Biochemist: The target is a tellurite resistance TerB C-terminal domain-containing protein from Enterobacteriaceae: EEPDKRCIAPYSLSWEGGLDSAHSQLYRRLLEKEQWSRKEATELCSNWNLMLGGALEVINDWSYAVVDAPVLEDADDHIWVDLEIAKELEG

The starting antibody Fv, numbered sequentially along each chain, is: VH: QVQLVQSGAEVKKPGASVKVSCKASGYTLTYSNMHWVRQAPGQGLEWMGTISLKYGNTNYAQKFQGRVSMTRDTSTSTVYMELSSLRYEDTAVYYCARRHWSYDVVDGKRVTTSDLYWGQGTLVTVSS VL: QSVLTQPASVSGSPGQSITISCTGTSSDVGRFAFISWYQQHPGKAPKLMIYEVSKLASGVSSRFSGSKSGNTASLTISGLQAEDEADYYCFSTARGAIWVFGGGTKLTVL

Structural biologist: All structures and changes in binding here are predicted, not measured.

Biochemist: Are heavy-chain Y31R, N57D and Y103D together likely to make the binder stickier?

Structural biologist: No, it is predicted to be far less sticky. Tyr31 lay against target Tyr64, Tyr103 against target Pro70 and Glu73, and Asn57 had no steady partner. The mutant has no reliable placement. Adding aspartates near an acidic surface may hurt, but no swap can be singled out.

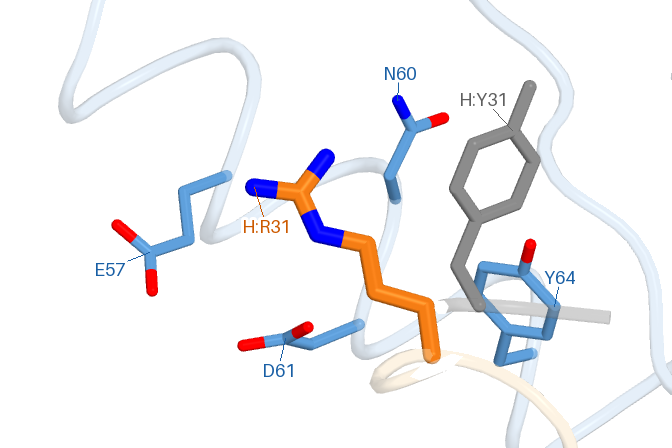
Heavy-chain Y31R near target Glu57, Asp61 and Tyr64, with the old side chain gray, the new orange and target residues blue. Each close-up shows one of several predicted models, with close polar atoms joined by dashes; some don't hold up in repeat predictions, and the text doesn't count them.

Biochemist: If we make heavy-chain Y55H, do we lose affinity?

Structural biologist: No, predicted affinity is about the same. Histidine keeps tyrosine's hydrogen bond to target Asp61, though not its packing there, so that bond may be what matters. The starting design remains the reference.

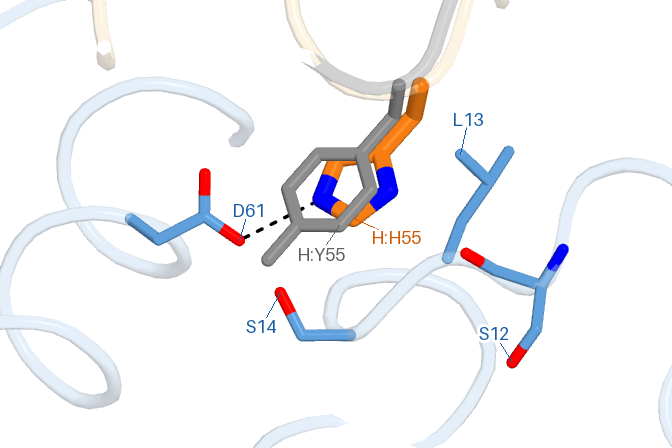
Heavy-chain Y55H near target Ser14 and Asp61.

Biochemist: How would you classify heavy-chain R99M with R110F: enhancing, neutral or detrimental?

Structural biologist: Strongly detrimental, by prediction. Arg110 formed a salt bridge with target Asp82 and rested on target Trp80, while Arg99 grazed target Val67 and Asp68. No dependable complex emerges, plausibly because two positive charges facing acidic residues are gone.

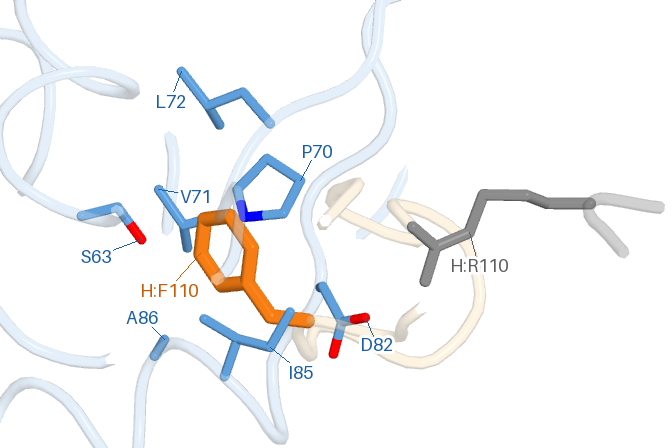
Heavy-chain R110F laid onto the earlier pose, near target Pro70, Asp82 and Ile85.

Biochemist: Is heavy-chain W101H expected to tighten binding?

Structural biologist: No, predicted binding is weaker. Tryptophan in this CDR-H3 position covers target Ala69, Pro70 and Ile85; histidine reaches only the first two. The pose shifts, and light-chain Phe34 also loses Ile85. This nonpolar patch seems to prefer the larger ring.

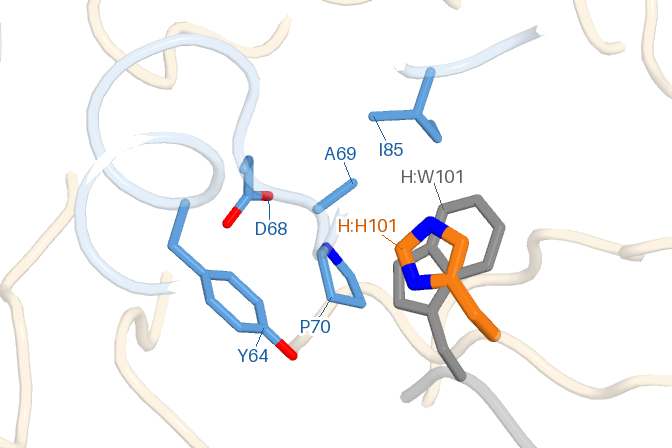
Heavy-chain W101H near target Ala69, Pro70 and Ile85.

Biochemist: Do heavy-chain R99K and Y103V with light-chain F34Y cost affinity?

Structural biologist: Yes, predicted affinity falls. Lys99 only brushes target Asp68, and Val103 keeps target Glu73 but loses Pro70. Light-chain Tyr34 gains a hydrogen bond to target Asp82 but gives up phenylalanine's contact with Glu88. Lost packing may outweigh the new bond.

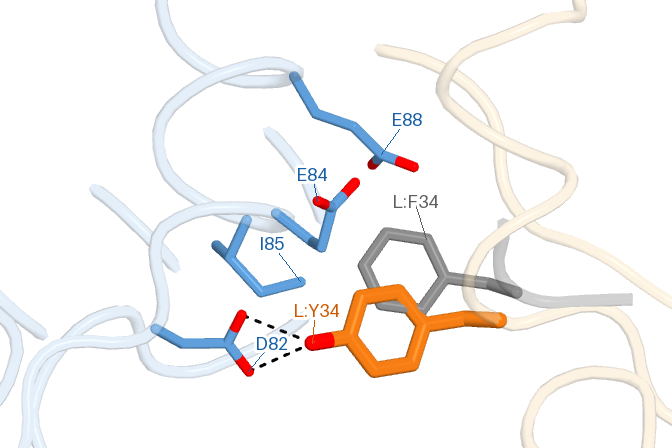
Light-chain F34Y near target Asp82, Glu84, Ile85 and Glu88.

Biochemist: How does heavy-chain Y55W with light-chain A33E classify?

Structural biologist: As very detrimental in the prediction, with no trustworthy pose. Tyr55 hydrogen-bonded to target Asp61, and Ala33 skimmed target Glu84. Tryptophan might fit poorly, or the new glutamate might repel Glu84.

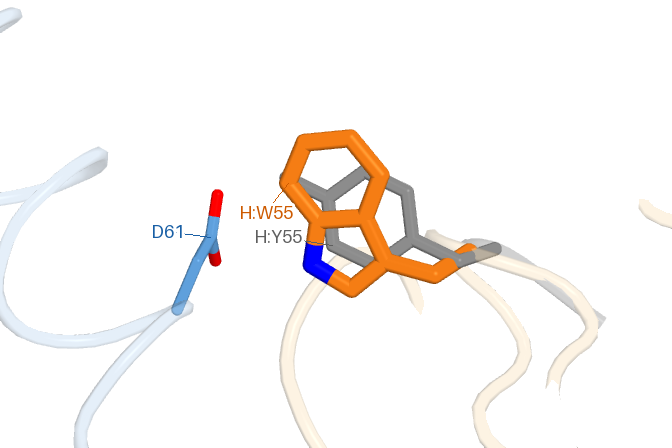
Heavy-chain Y55W laid onto the earlier pose, beside target Asp61.

Biochemist: Are heavy-chain Y103L and T112R likely to make it stickier?

Structural biologist: Yes, it is predicted to be stickier. Leu103 keeps target Glu73 and lets go of Pro70. Where Thr112 had no steady contact, arginine forms salt bridges with target Glu73 and Asp82 and a hydrogen bond to the Pro70 backbone. A positive charge between two acids is an appealing explanation, though neither swap is isolated. This mutant becomes the reference.

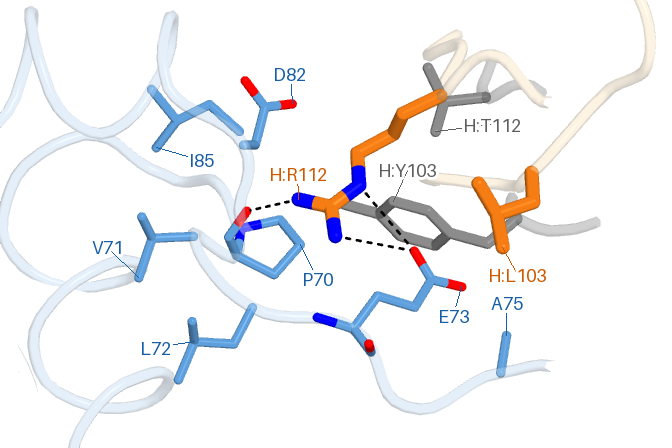
Heavy-chain T112R and Y103L near target Pro70, Glu73 and Asp82.

Biochemist: If we make heavy-chain S32G, do we lose affinity?

Structural biologist: No, we are predicted to gain it. Serine and glycine both just graze target Tyr64, so the contacts don't explain this. Glycine may let CDR-H1 settle more comfortably. The swap joins the reference.

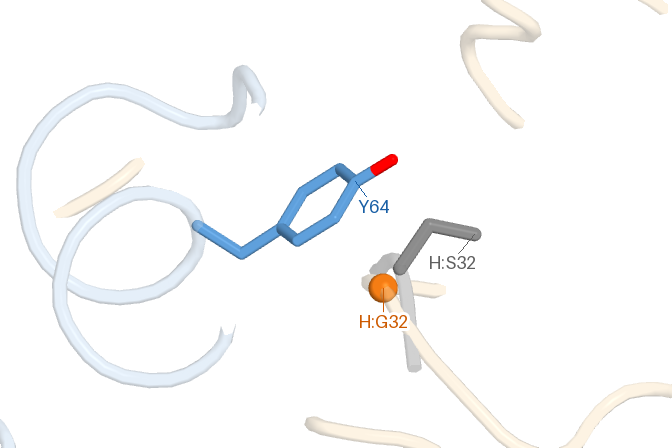
Heavy-chain S32G beside target Tyr64.

Biochemist: Is light-chain R95N enhancing, neutral or detrimental?

Structural biologist: Severely detrimental, as modelled. From CDR-L3, arginine hydrogen-bonds to the backbone of target Glu88 and Leu89, at a helix end, and leans on Gly91. Asparagine merely brushes target Val66, and is probably too short to reach those carbonyls.

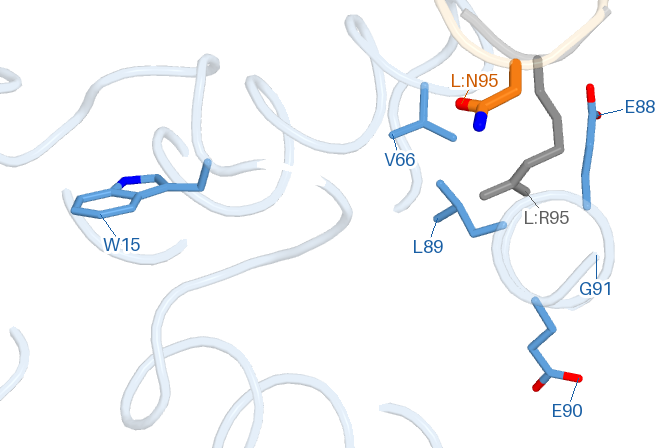
Light-chain R95N near target Val66, Glu88, Leu89 and Gly91.

Biochemist: Is heavy-chain G108Y with light-chain R95N and G96T predicted to bind more tightly?

Structural biologist: No, predicted binding is much weaker, and the placement is uncertain. Gly108 had no steady contact, while Gly96 shared a backbone hydrogen bond with target Val66. Losing Arg95 is already costly alone, so we learn little about the other swaps.

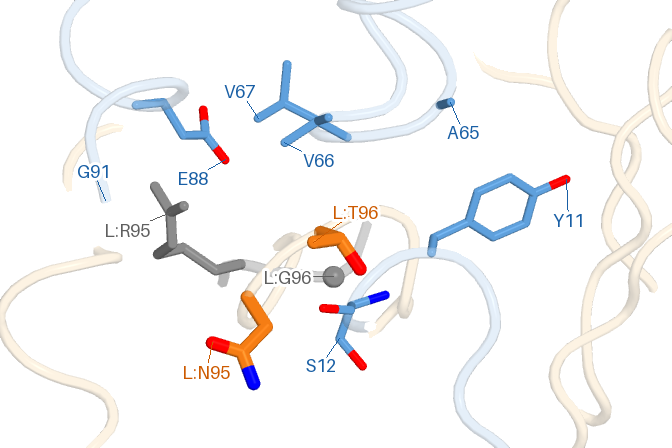
Light-chain G96T and R95N near target Val66, Glu88 and Gly91.

Biochemist: Would heavy-chain R99N with light-chain G96I lose us affinity?

Structural biologist: Yes, affinity is expected to fall. Arg99 rests against target Asp68 in the reference, whereas asparagine hardly reaches it. Ile96 keeps the backbone bond to target Val66 and adds contact with Trp15, but light-chain Ala97 slips off Asp68. A looser hold on that aspartate may be the cost.

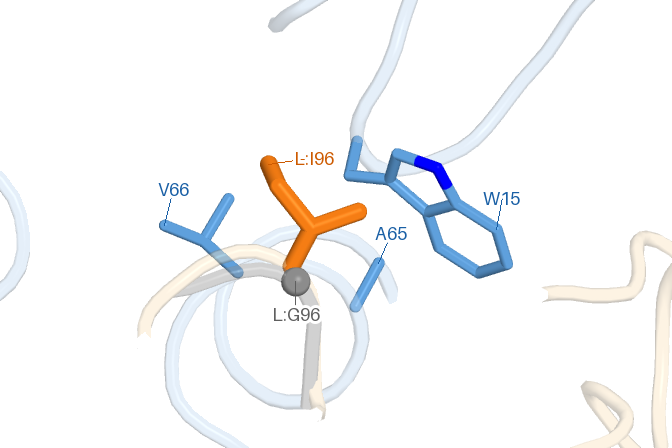
Light-chain G96I near target Trp15, Ala65 and Val66.

Biochemist: How would you classify heavy-chain T30P, Y55R and T113P together?

Structural biologist: Enhancing, by prediction. Arg55 replaces tyrosine's hydrogen bond to target Asp61 with a salt bridge and also bonds to the target Trp15 backbone. Neither threonine had a steady contact; Pro30 now grazes target Glu57, and Pro113 still has none. The pose shifts: heavy-chain Tyr31 spreads onto target Glu57, Asn60 and Asp61, while heavy-chain Lys54 loses its salt bridges. The reference takes all three swaps, with the credit undivided.

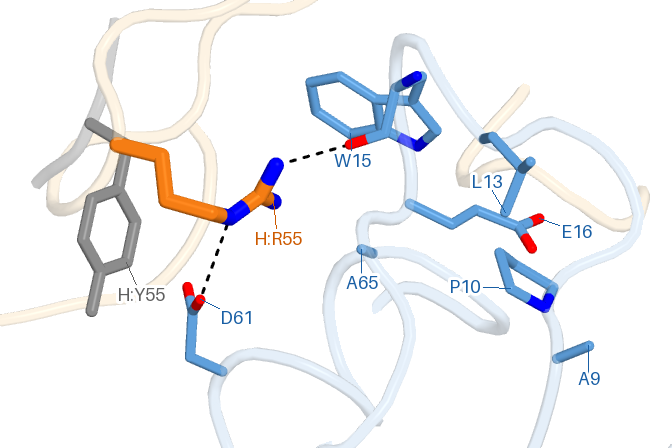
Heavy-chain Y55R near target Trp15, Glu16 and Asp61.

Biochemist: Are heavy-chain Y31R, G32S and W101H likely to add stickiness?

Structural biologist: No, the mutant is expected to be far less sticky. Arg31 trades some of tyrosine's broad packing for salt bridges with target Glu57 and Asp61. Ser32 still skims target Tyr64, and His101 touches Tyr64 as well as Ala69 and Pro70. But the pose moves, and CDR-H2 loses contacts with target Ser14 and Trp15. Serine at 32 and histidine at 101 each fared worse before, so Arg31 need not be responsible.

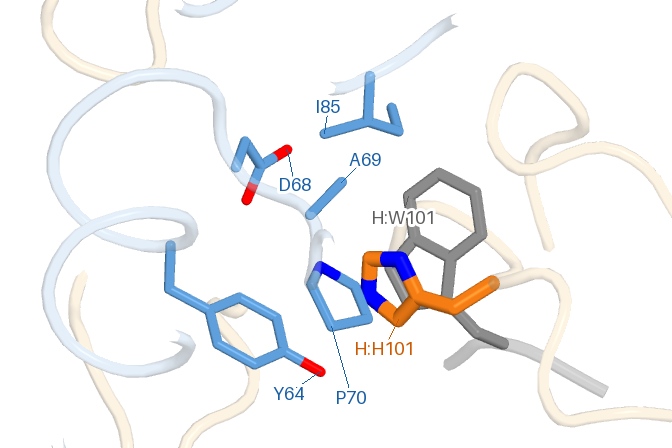
Heavy-chain W101H near target Tyr64, Ala69 and Pro70.

Biochemist: If we make light-chain A97L, does affinity drop?

Structural biologist: Yes, predicted affinity drops sharply. Alanine nestles against target Trp15 and Asp68, with a backbone hydrogen bond to target Ala65. Leucine touches more residues but loses that bond, and the shifted pose separates heavy-chain Asn33, Thr50 and Ser52 from Trp15. The extra bulk probably acts as a wedge.

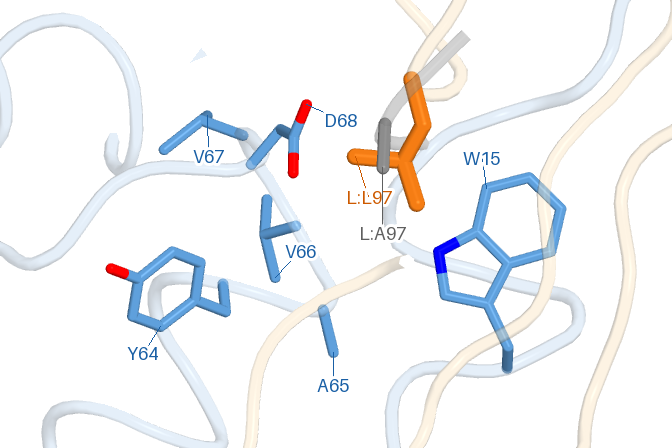
Light-chain A97L near target Trp15, Ala65 and Asp68.

Biochemist: Where does heavy-chain R55Y fall: enhancing, neutral or detrimental?

Structural biologist: It is predicted to be detrimental. Tyrosine hydrogen-bonds to target Asp61 and contacts target Tyr11, but gives up arginine's salt bridge and its bond to the Trp15 backbone. Heavy-chain Lys54 regains its salt bridges, evidently without compensating. This isolates a benefit from Arg55, which stays.

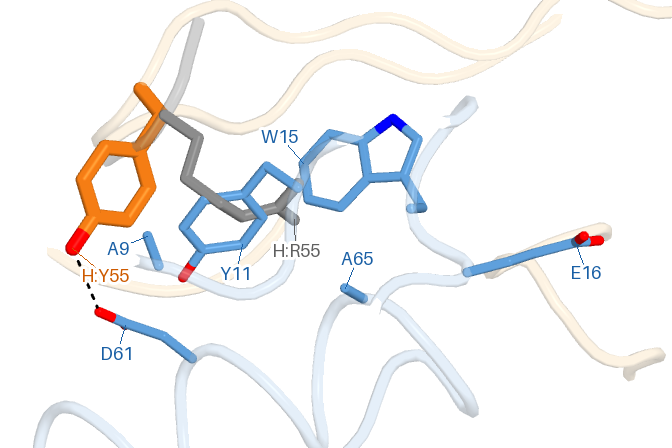
Heavy-chain R55Y near target Tyr11, Trp15 and Asp61.

Biochemist: Which design is best overall?

Structural biologist: The one carrying heavy-chain T30P, S32G, Y55R, Y103L, T112R and T113P. It is predicted to bind far better than the start, with a confidently modelled interface: VH: QVQLVQSGAEVKKPGASVKVSCKASGYTLPYGNMHWVRQAPGQGLEWMGTISLKRGNTNYAQKFQGRVSMTRDTSTSTVYMELSSLRYEDTAVYYCARRHWSLDVVDGKRVRPSDLYWGQGTLVTVSS VL: QSVLTQPASVSGSPGQSITISCTGTSSDVGRFAFISWYQQHPGKAPKLMIYEVSKLASGVSSRFSGSKSGNTASLTISGLQAEDEADYYCFSTARGAIWVFGGGTKLTVL

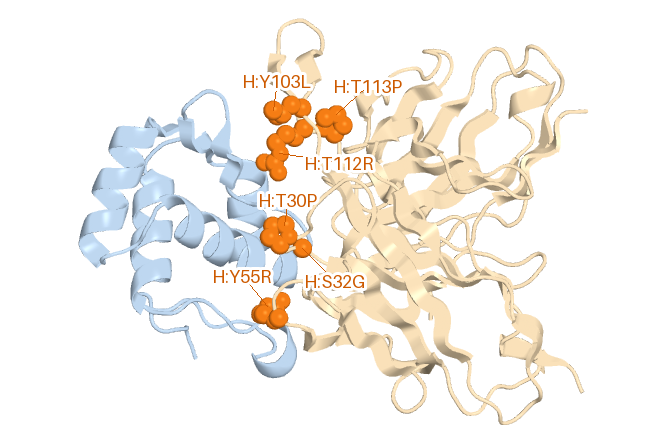
The final complex, with the target pale blue, the binder pale orange and side chains differing from the start as orange spheres.

Biochemist: What does this target want from a binder?

Structural biologist: The predictions favor long positive side chains that also reach backbone carbonyls: heavy-chain Arg55 at target Asp61 and Trp15, light-chain Arg95 at target Glu88 and Leu89, and, less certainly, heavy-chain Arg112 at target Glu73 and Asp82 and Arg99 at target Asp68. Heavy-chain Asn33 and His35 and light-chain Trp99 supply further hydrogen bonds to Asp68.

They favor heavy-chain Trp101 over target Ala69 and Pro70, and retain heavy-chain Tyr31 along the helix bearing target Tyr64. Small residues suit heavy-chain 32 and light-chain 97, and light-chain Gly96 and Ala97 pair with the target backbone.

They argue against shortening those arginines, shrinking Trp101 or crowding target Trp15 from position 97. Added acids also look unfavorable, though they appear only alongside other swaps.